Engineer: The target is the anti-sigma F factor antagonist from Alicyclobacillaceae, with this sequence: MPVNSRYENGVLVISLQGELDHHAVEKIRDDIEAQLAKTDYQGLVMSFRNIEFMDSSGLGLILGRFRSISQHGGQMALCEVGPSLKKLFEMSGLLKVLPLYEAEDLAVKAVKGA

The starting design is a 79-residue minibinder: SELKEFFEFMIASARRALEDMRAAGGSGVEEAEDELLVMELIAEHNAEFLENPDDEEDYRIRQAVLEILEQIEEFLRNN

Computed backbone of the complex, before any changes:
Amino acid sequence: MPVNSRYENGVLVISLQGELDHHAVEKIRDDIEAQLAKTDYQGLVMSFRNIEFMDSSGLGLILGRFRSISQHGGQMALCEVGPSLKKLFEMSGLLKVLPLYEAEDLAVKAVKGA
Amino acid sequence: SELKEFFEFMIASARRALEDMRAAGGSGVEEAEDELLVMELIAEHNAEFLENPDDEEDYRIRQAVLEILEQIEEFLRNN
């Protein structure tokens, strides 16, 4: 499946793979929610290193997780987004509400220091 | 502007579709709620920019935004 994860000092890091369309997003949401439910986290980092395409459902996945995590006092950040996806994030306004970092370790630091 | 009115129409249509999904008890309500958040974010972020789309970059942004809104509406209408 297109979700890999690791837990590091209170931060859950989710690495996505493949294309984030409506079909894939349904399964990915379930996987992410299961991992969030079984870890004691203070922050979430989503890495897009292996994602070249997403549609509105991918944006929904990201924004929905942001809303959920913010309601519980946690922090969220994005990292390793390629040029095409960055344009999509900028155009949608997503980067107005979520920070983007070039490197995963920078994103992890950001969500821990909050 | 005409584009702002179109965005408002699309969001209203999406809200009605979501209400129908909730009443029918269908699966996918969470994704539909997330998609509505995306539409609202796009509309808020682009409102000023879309009022004055006078160059080629503005046109490309307008088309990309419209494509996203059409994707969301189609998804909500078909579920």

How does it sit?

Analyst: All structures and outcomes here are computed, not measured. Binder helix 2 lays L37, V38 and L41 against a greasy target patch around L59, L63 and L94. Its D34 forms salt bridges with target R29 and R65, and E35 hydrogen-bonds to target S56 and S57. Helix 3 reaches target H22, K87 and M91. This design is the first incumbent, and edits always name binder residues.

Engineer: Is A14G/E35L/V38A predicted to bind more strongly?

Analyst: No, it appears to bind far more weakly, and the model cannot place it reliably. Leucine cannot keep E35's hydrogen bonds, alanine offers target L59 less surface, and glycine may loosen helix 1. Their shares cannot be separated.

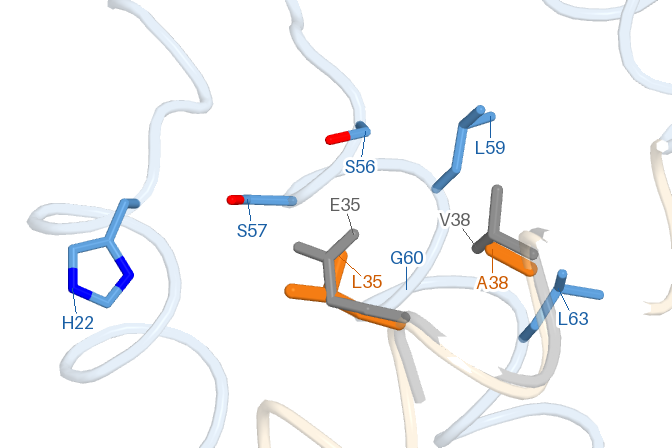
E35L and V38A near target S56, S57 and L59, with old side chains gray, new ones orange and target residues blue. Throughout, dashed lines are the polar contacts of just the one model drawn; the text counts only contacts that most of the models share.

Engineer: Is L41K/V65R worth synthesizing for tighter binding?

Analyst: No, predicted binding is much worse, with no dependable placement. L41 nestles against target L63 and L94, and V65 against target M91. Charges probably suit those nonpolar surroundings poorly.

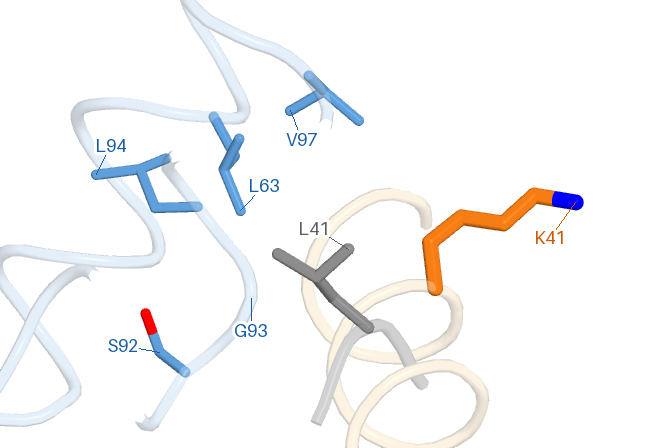
L41K beside target L63, S92, G93 and L94.

Engineer: What is the expected affinity change for E31K/L41K?

Analyst: A large decrease, and the docking is again uncertain. Lysine replaces E31, which hydrogen-bonds to target H22, putting a positive charge near target R29. L41K is a repeat suspect, though it has not appeared alone.

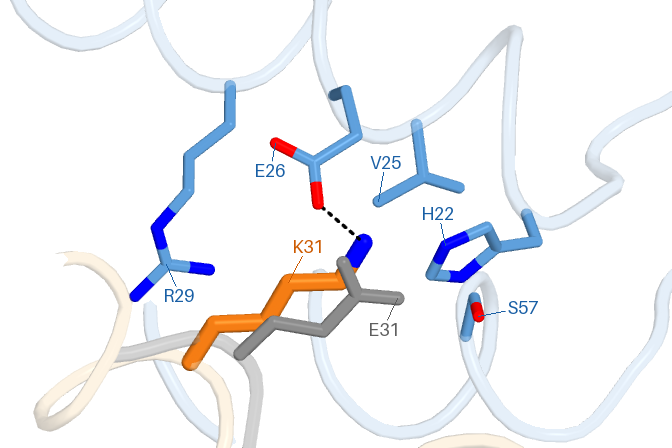
E31K near target H22, E26 and R29.

Engineer: Does E35R/L37E/A64V bind more tightly than the incumbent?

Analyst: No, modelled binding is far weaker, with no trustworthy arrangement. The edits reverse the charge beside target S56, put an acid against target L63 and add bulk at target M91. Any could contribute.

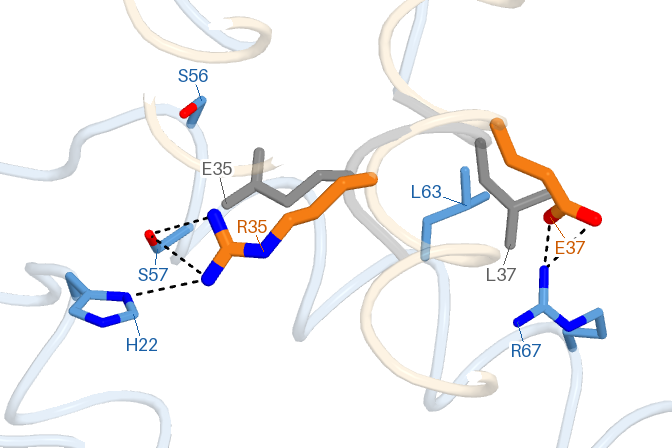
E35R and L37E near target S56, S57, L63 and R67.

Engineer: Is E35Q/L37Y predicted to bind more strongly?

Analyst: No, it appears to bind more weakly, and its position is unresolved. Glutamine can still hydrogen-bond but lacks E35's charge, while tyrosine may crowd the spot L37 fills by target L63 and R67.

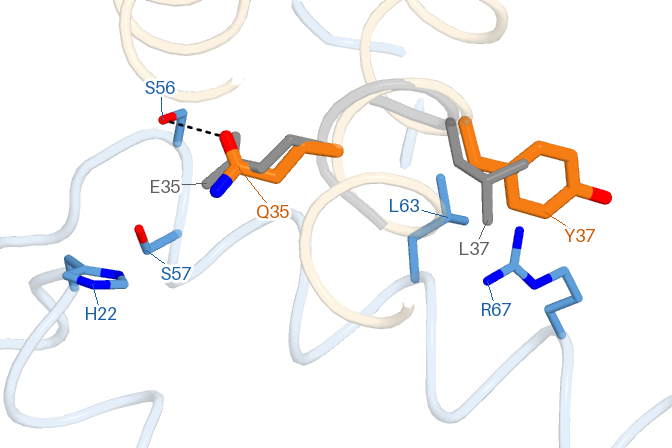
E35Q and L37Y beside target S56, S57, L63 and R67.

Engineer: Is V38F/L41I worth making for tighter binding?

Analyst: No, it is predicted to bind much worse and finds no clear seat. Both positions stay hydrophobic, so shape is the likelier problem: a ring may not fit against target L59, and isoleucine branches closer to the backbone than L41.

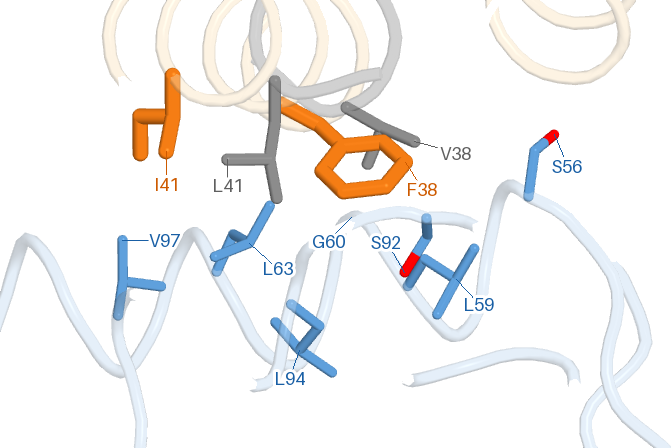
V38F and L41I near target L59, L63 and L94.

Engineer: What affinity change is expected for E35R/I42T/I68V?

Analyst: A decrease. R35 touches target S57 but loses E35's hydrogen bonds, and binder L41 slips off target S92 and L94. T42 still meets target S92, while position 68 remains peripheral. A new salt bridge from binder E30 to target R65 apparently does not compensate.

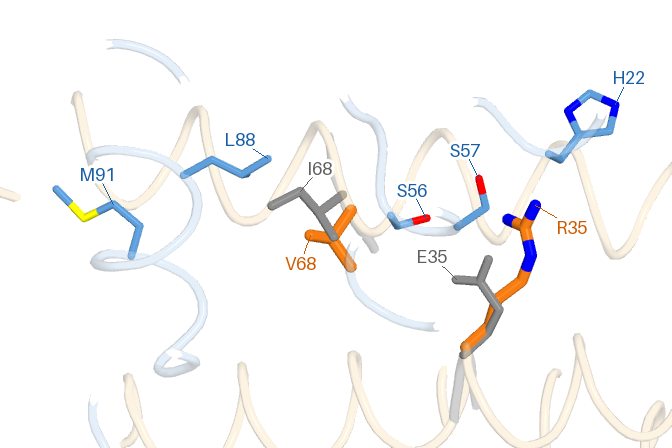
E35R and I68V with target S56, S57, L88 and M91.

Engineer: Does E35D/E57P bind more tightly than the incumbent?

Analyst: No, computed binding is far weaker, with no convincing complex. Aspartate keeps the charge but may fall short of the target serines. Proline removes binder E57's salt bridge to target K87 and may disturb helix 3.

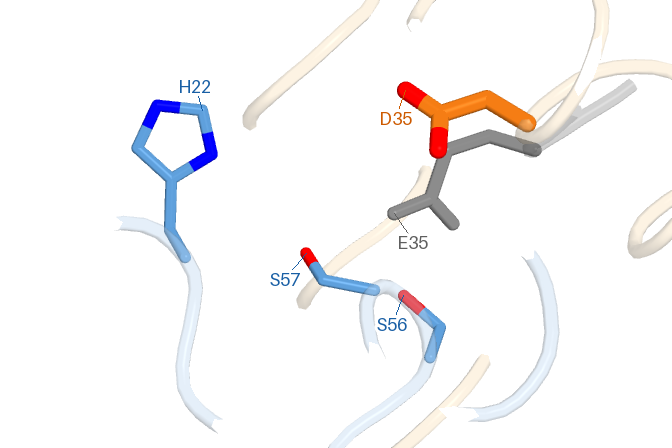
E35D near target H22, S56 and S57.

Engineer: Is D34F/I42H predicted to bind more strongly?

Analyst: No, it appears far weaker, and its placement is unreliable. Phenylalanine cannot form D34's salt bridges and may be too bulky over target G60. Histidine also puts a polar ring where I42 meets target S92.

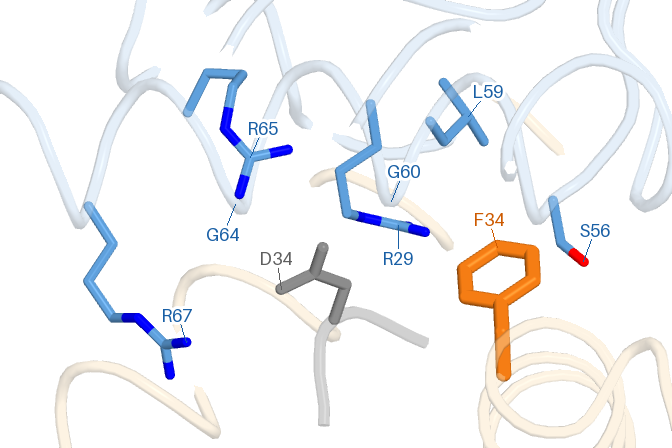
D34F, with the variant laid onto the earlier design's pose, near target R29, G60 and R65.

Engineer: Is V38I/E57D/A64L worth synthesizing for tighter binding?

Analyst: No, predicted binding is much worse, without a settled orientation. Larger side chains face target L59 and M91, and a shorter acid faces target K87. Crowding is plausible but unproven.

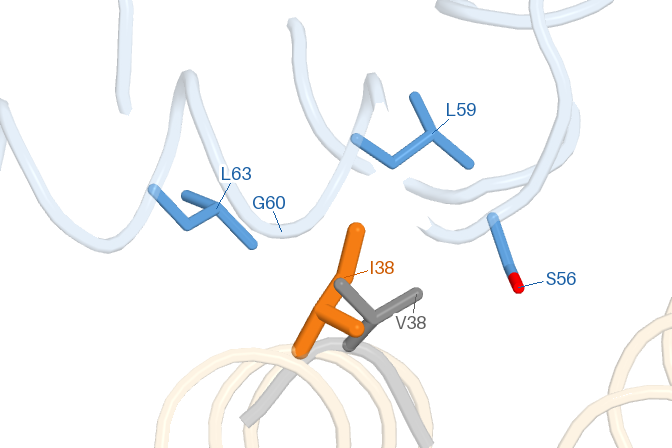
V38I beside target L59, G60 and L63.

Engineer: What is the expected affinity change for E35N/I42L?

Analyst: A large decrease, with the docking in doubt. Asparagine has less reach toward target S56 and S57 and no charge, while leucine reshapes the contact with target S92. Every variant replacing E35 so far fares worse, though each carries other edits.

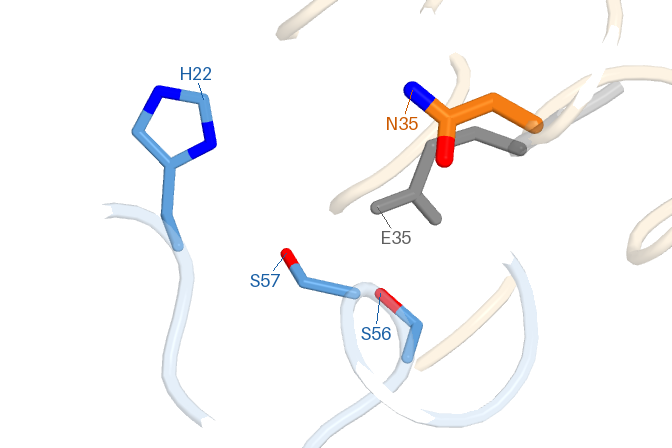
E35N beside target H22, S56 and S57.

Engineer: Does E30G/E31A/V38A bind more tightly than the incumbent?

Analyst: Yes, it is predicted to bind more tightly and becomes the incumbent. A38 keeps the contact with target L59, and position 30 still only grazes target R29. A31 gives up the hydrogen bond to target H22, which binder E35 picks up, and binder D34 gains contact with target G64. Smaller side chains may let the helix settle better, but no edit is isolated. V38A is evidently tolerable here, despite its part in A14G/E35L/V38A.

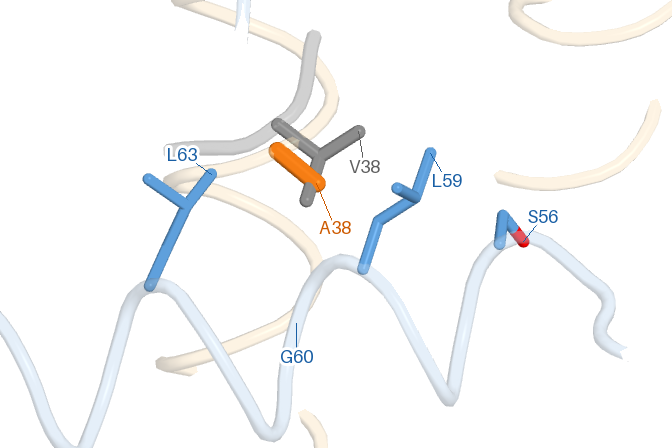
V38A beside target S56, L59, G60 and L63.

Engineer: Is M21Y/L66Q, added to that, predicted to bind more strongly?

Analyst: Yes, it appears to bind far more strongly, so both edits carry forward. M21 has no lasting target contact, whereas Y21 hydrogen-bonds to target S57. Neither L66 nor Q66 holds a contact. The binder shifts: its E2 gains a salt bridge to target K87 and touches M91, while binder E35 leaves target H22 and binder D34 leaves target G64. In this design helix 1 lies along the target. Tyrosine's reach and hydroxyl may help anchor it, but Q66 could act indirectly.

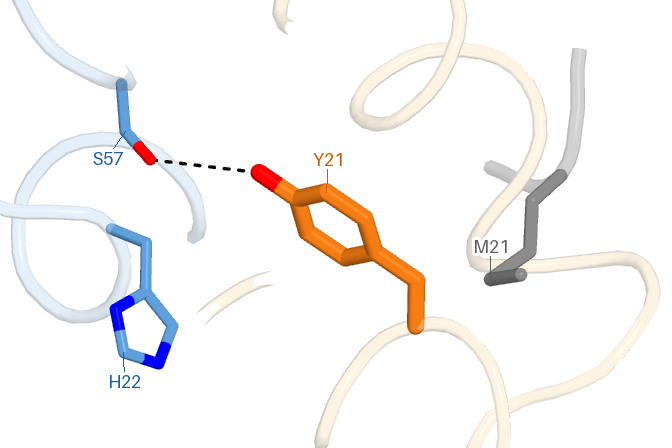
M21Y near target H22 and S57, with the old binder laid onto the new pose.

Engineer: Is D34N/L41V worth making for tighter binding?

Analyst: Probably not; predicted binding is about the same, so the incumbent stays. N34 still touches target G60 but loses the salt bridges, and V41 retains only target L63. Binder F6 gains target L88, while binder M10 and I42 lose some hydrophobic contacts. The contacts do not explain why these losses cost so little.

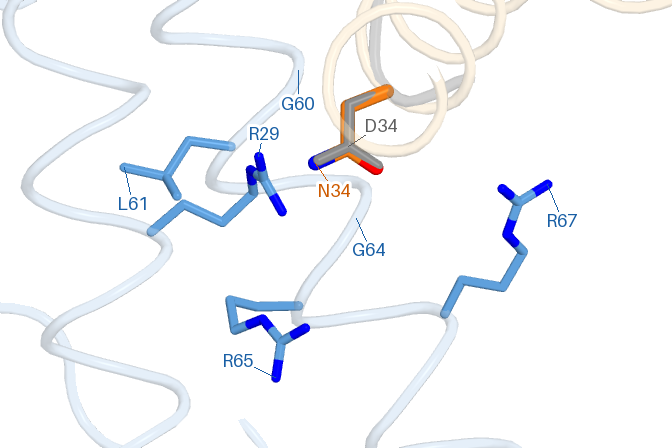
D34N near target R29, G60 and R65.

Engineer: What affinity change is expected for R16Y/D20Q/I42V?

Analyst: A large decrease, and the model cannot position it with confidence. D20 hydrogen-bonds to target H22, which R16 only brushes, so both edits alter that edge. Valine also shortens the side chain resting on target L59 and S92. The cause stays open.

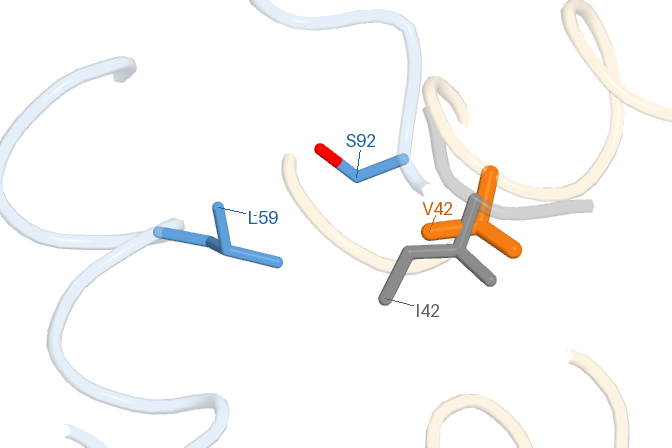
I42V beside target L59 and S92.

Engineer: Does L3F/F6W/L37P bind more tightly than the incumbent?

Analyst: No, modelled binding is weaker. F3 and W6 keep their contacts around target M91, and W6 adds target L88, but binder E2 and M10 lose contacts nearby. P37 only skims target L63 and may distort helix 2.

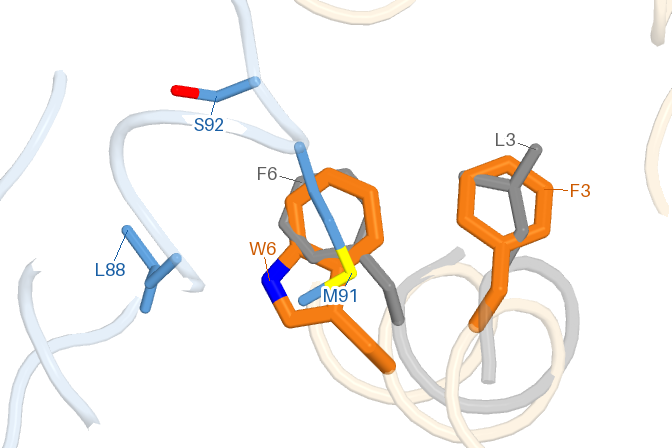
L3F and F6W near target L88, M91 and S92.

Engineer: Is S13R/L37M/L41I predicted to bind more strongly?

Analyst: No, it appears far weaker, with no dependable complex. Little S13 tucks against target D55 and hydrogen-bonds to target S56, where arginine may not fit. The other edits reshape the leucines against target L63.

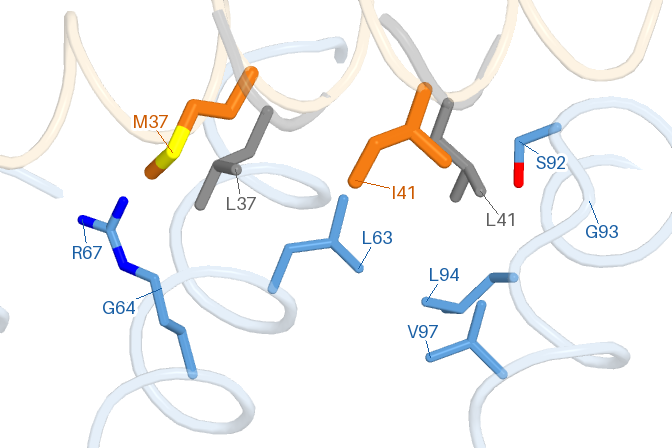
L37M and L41I near target L63 and L94, with the variant laid onto the earlier design's pose.

Engineer: Is L37M/I42K worth synthesizing for tighter binding?

Analyst: No, it is predicted to bind much worse, and where it sits is unclear. Lysine brings a charge to I42's place against target L59, the more obvious mismatch, although methionine at target L63 cannot be cleared.

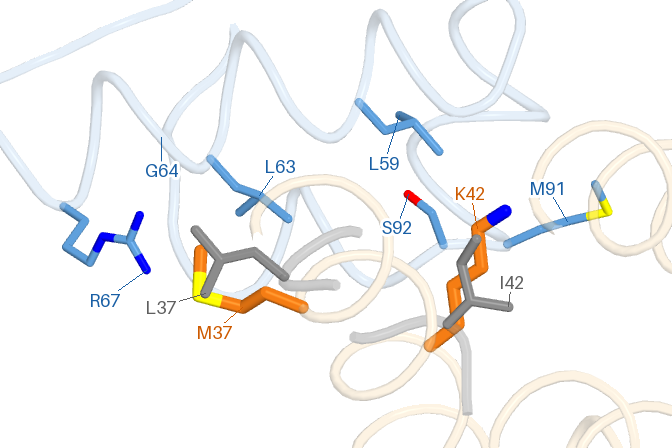
L37M and I42K near target L59, L63 and S92.

Engineer: What is the expected affinity change for S13H/Y21S/H45E?

Analyst: A large decrease. H13 and S21 make no lasting target contacts, so their predecessors' hydrogen bonds to target S56 and S57 vanish. E45 forms a salt bridge with target K96 but loses the bond to target E90's backbone. Losing the helix 1 anchors may outweigh that new charge pair.

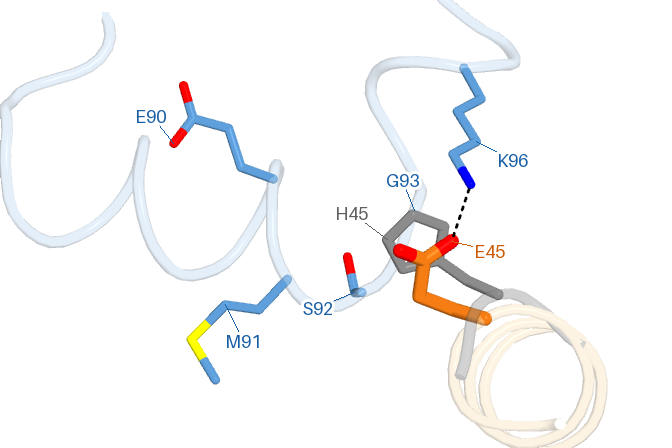
H45E beside target E90, S92, G93 and K96.

Engineer: Which design is best overall?

Analyst: The one carrying M21Y/E30G/E31A/V38A/L66Q, predicted to bind far better than the start, with a confidently modelled interface formed by helices 1 and 2: SELKEFFEFMIASARRALEDYRAAGGSGVGAAEDELLAMELIAEHNAEFLENPDDEEDYRIRQAVQEILEQIEEFLRNN

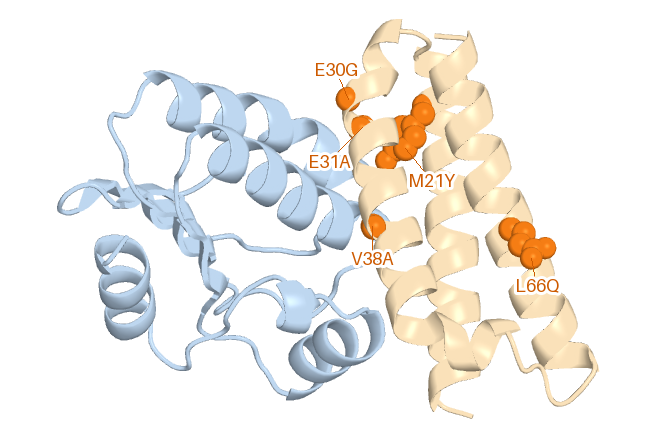
The whole final complex, with the target pale blue, the binder pale orange and side chains differing from the start as orange spheres.

Engineer: What does this target want from a binder?

Analyst: The predictions favor a fitted hydrophobic core with polar anchors around it. Binder L37, a small A38, L41 and I42 cover target L59, L63 and L94. Binder L3 and F6 meet target M91, F9 meets target F53 and M54, and M10 meets target L59 and L88.

They also favor hydrogen bonds to target S56 and S57 from a small serine at 13, tyrosine at 21 and glutamate at 35. At the edges, binder D20 holds target H22, binder E2 pairs with target K87, and binder H45 and N46 bond to the target backbone at E90 and M91. D34's salt bridges look dispensable, at least alongside L41V.

The changes to avoid appear to be charges at 37, 41 or 42, extra bulk at 13 or 38, helical prolines and replacing E35. Every variant combines edits, so these are inferred preferences for each position.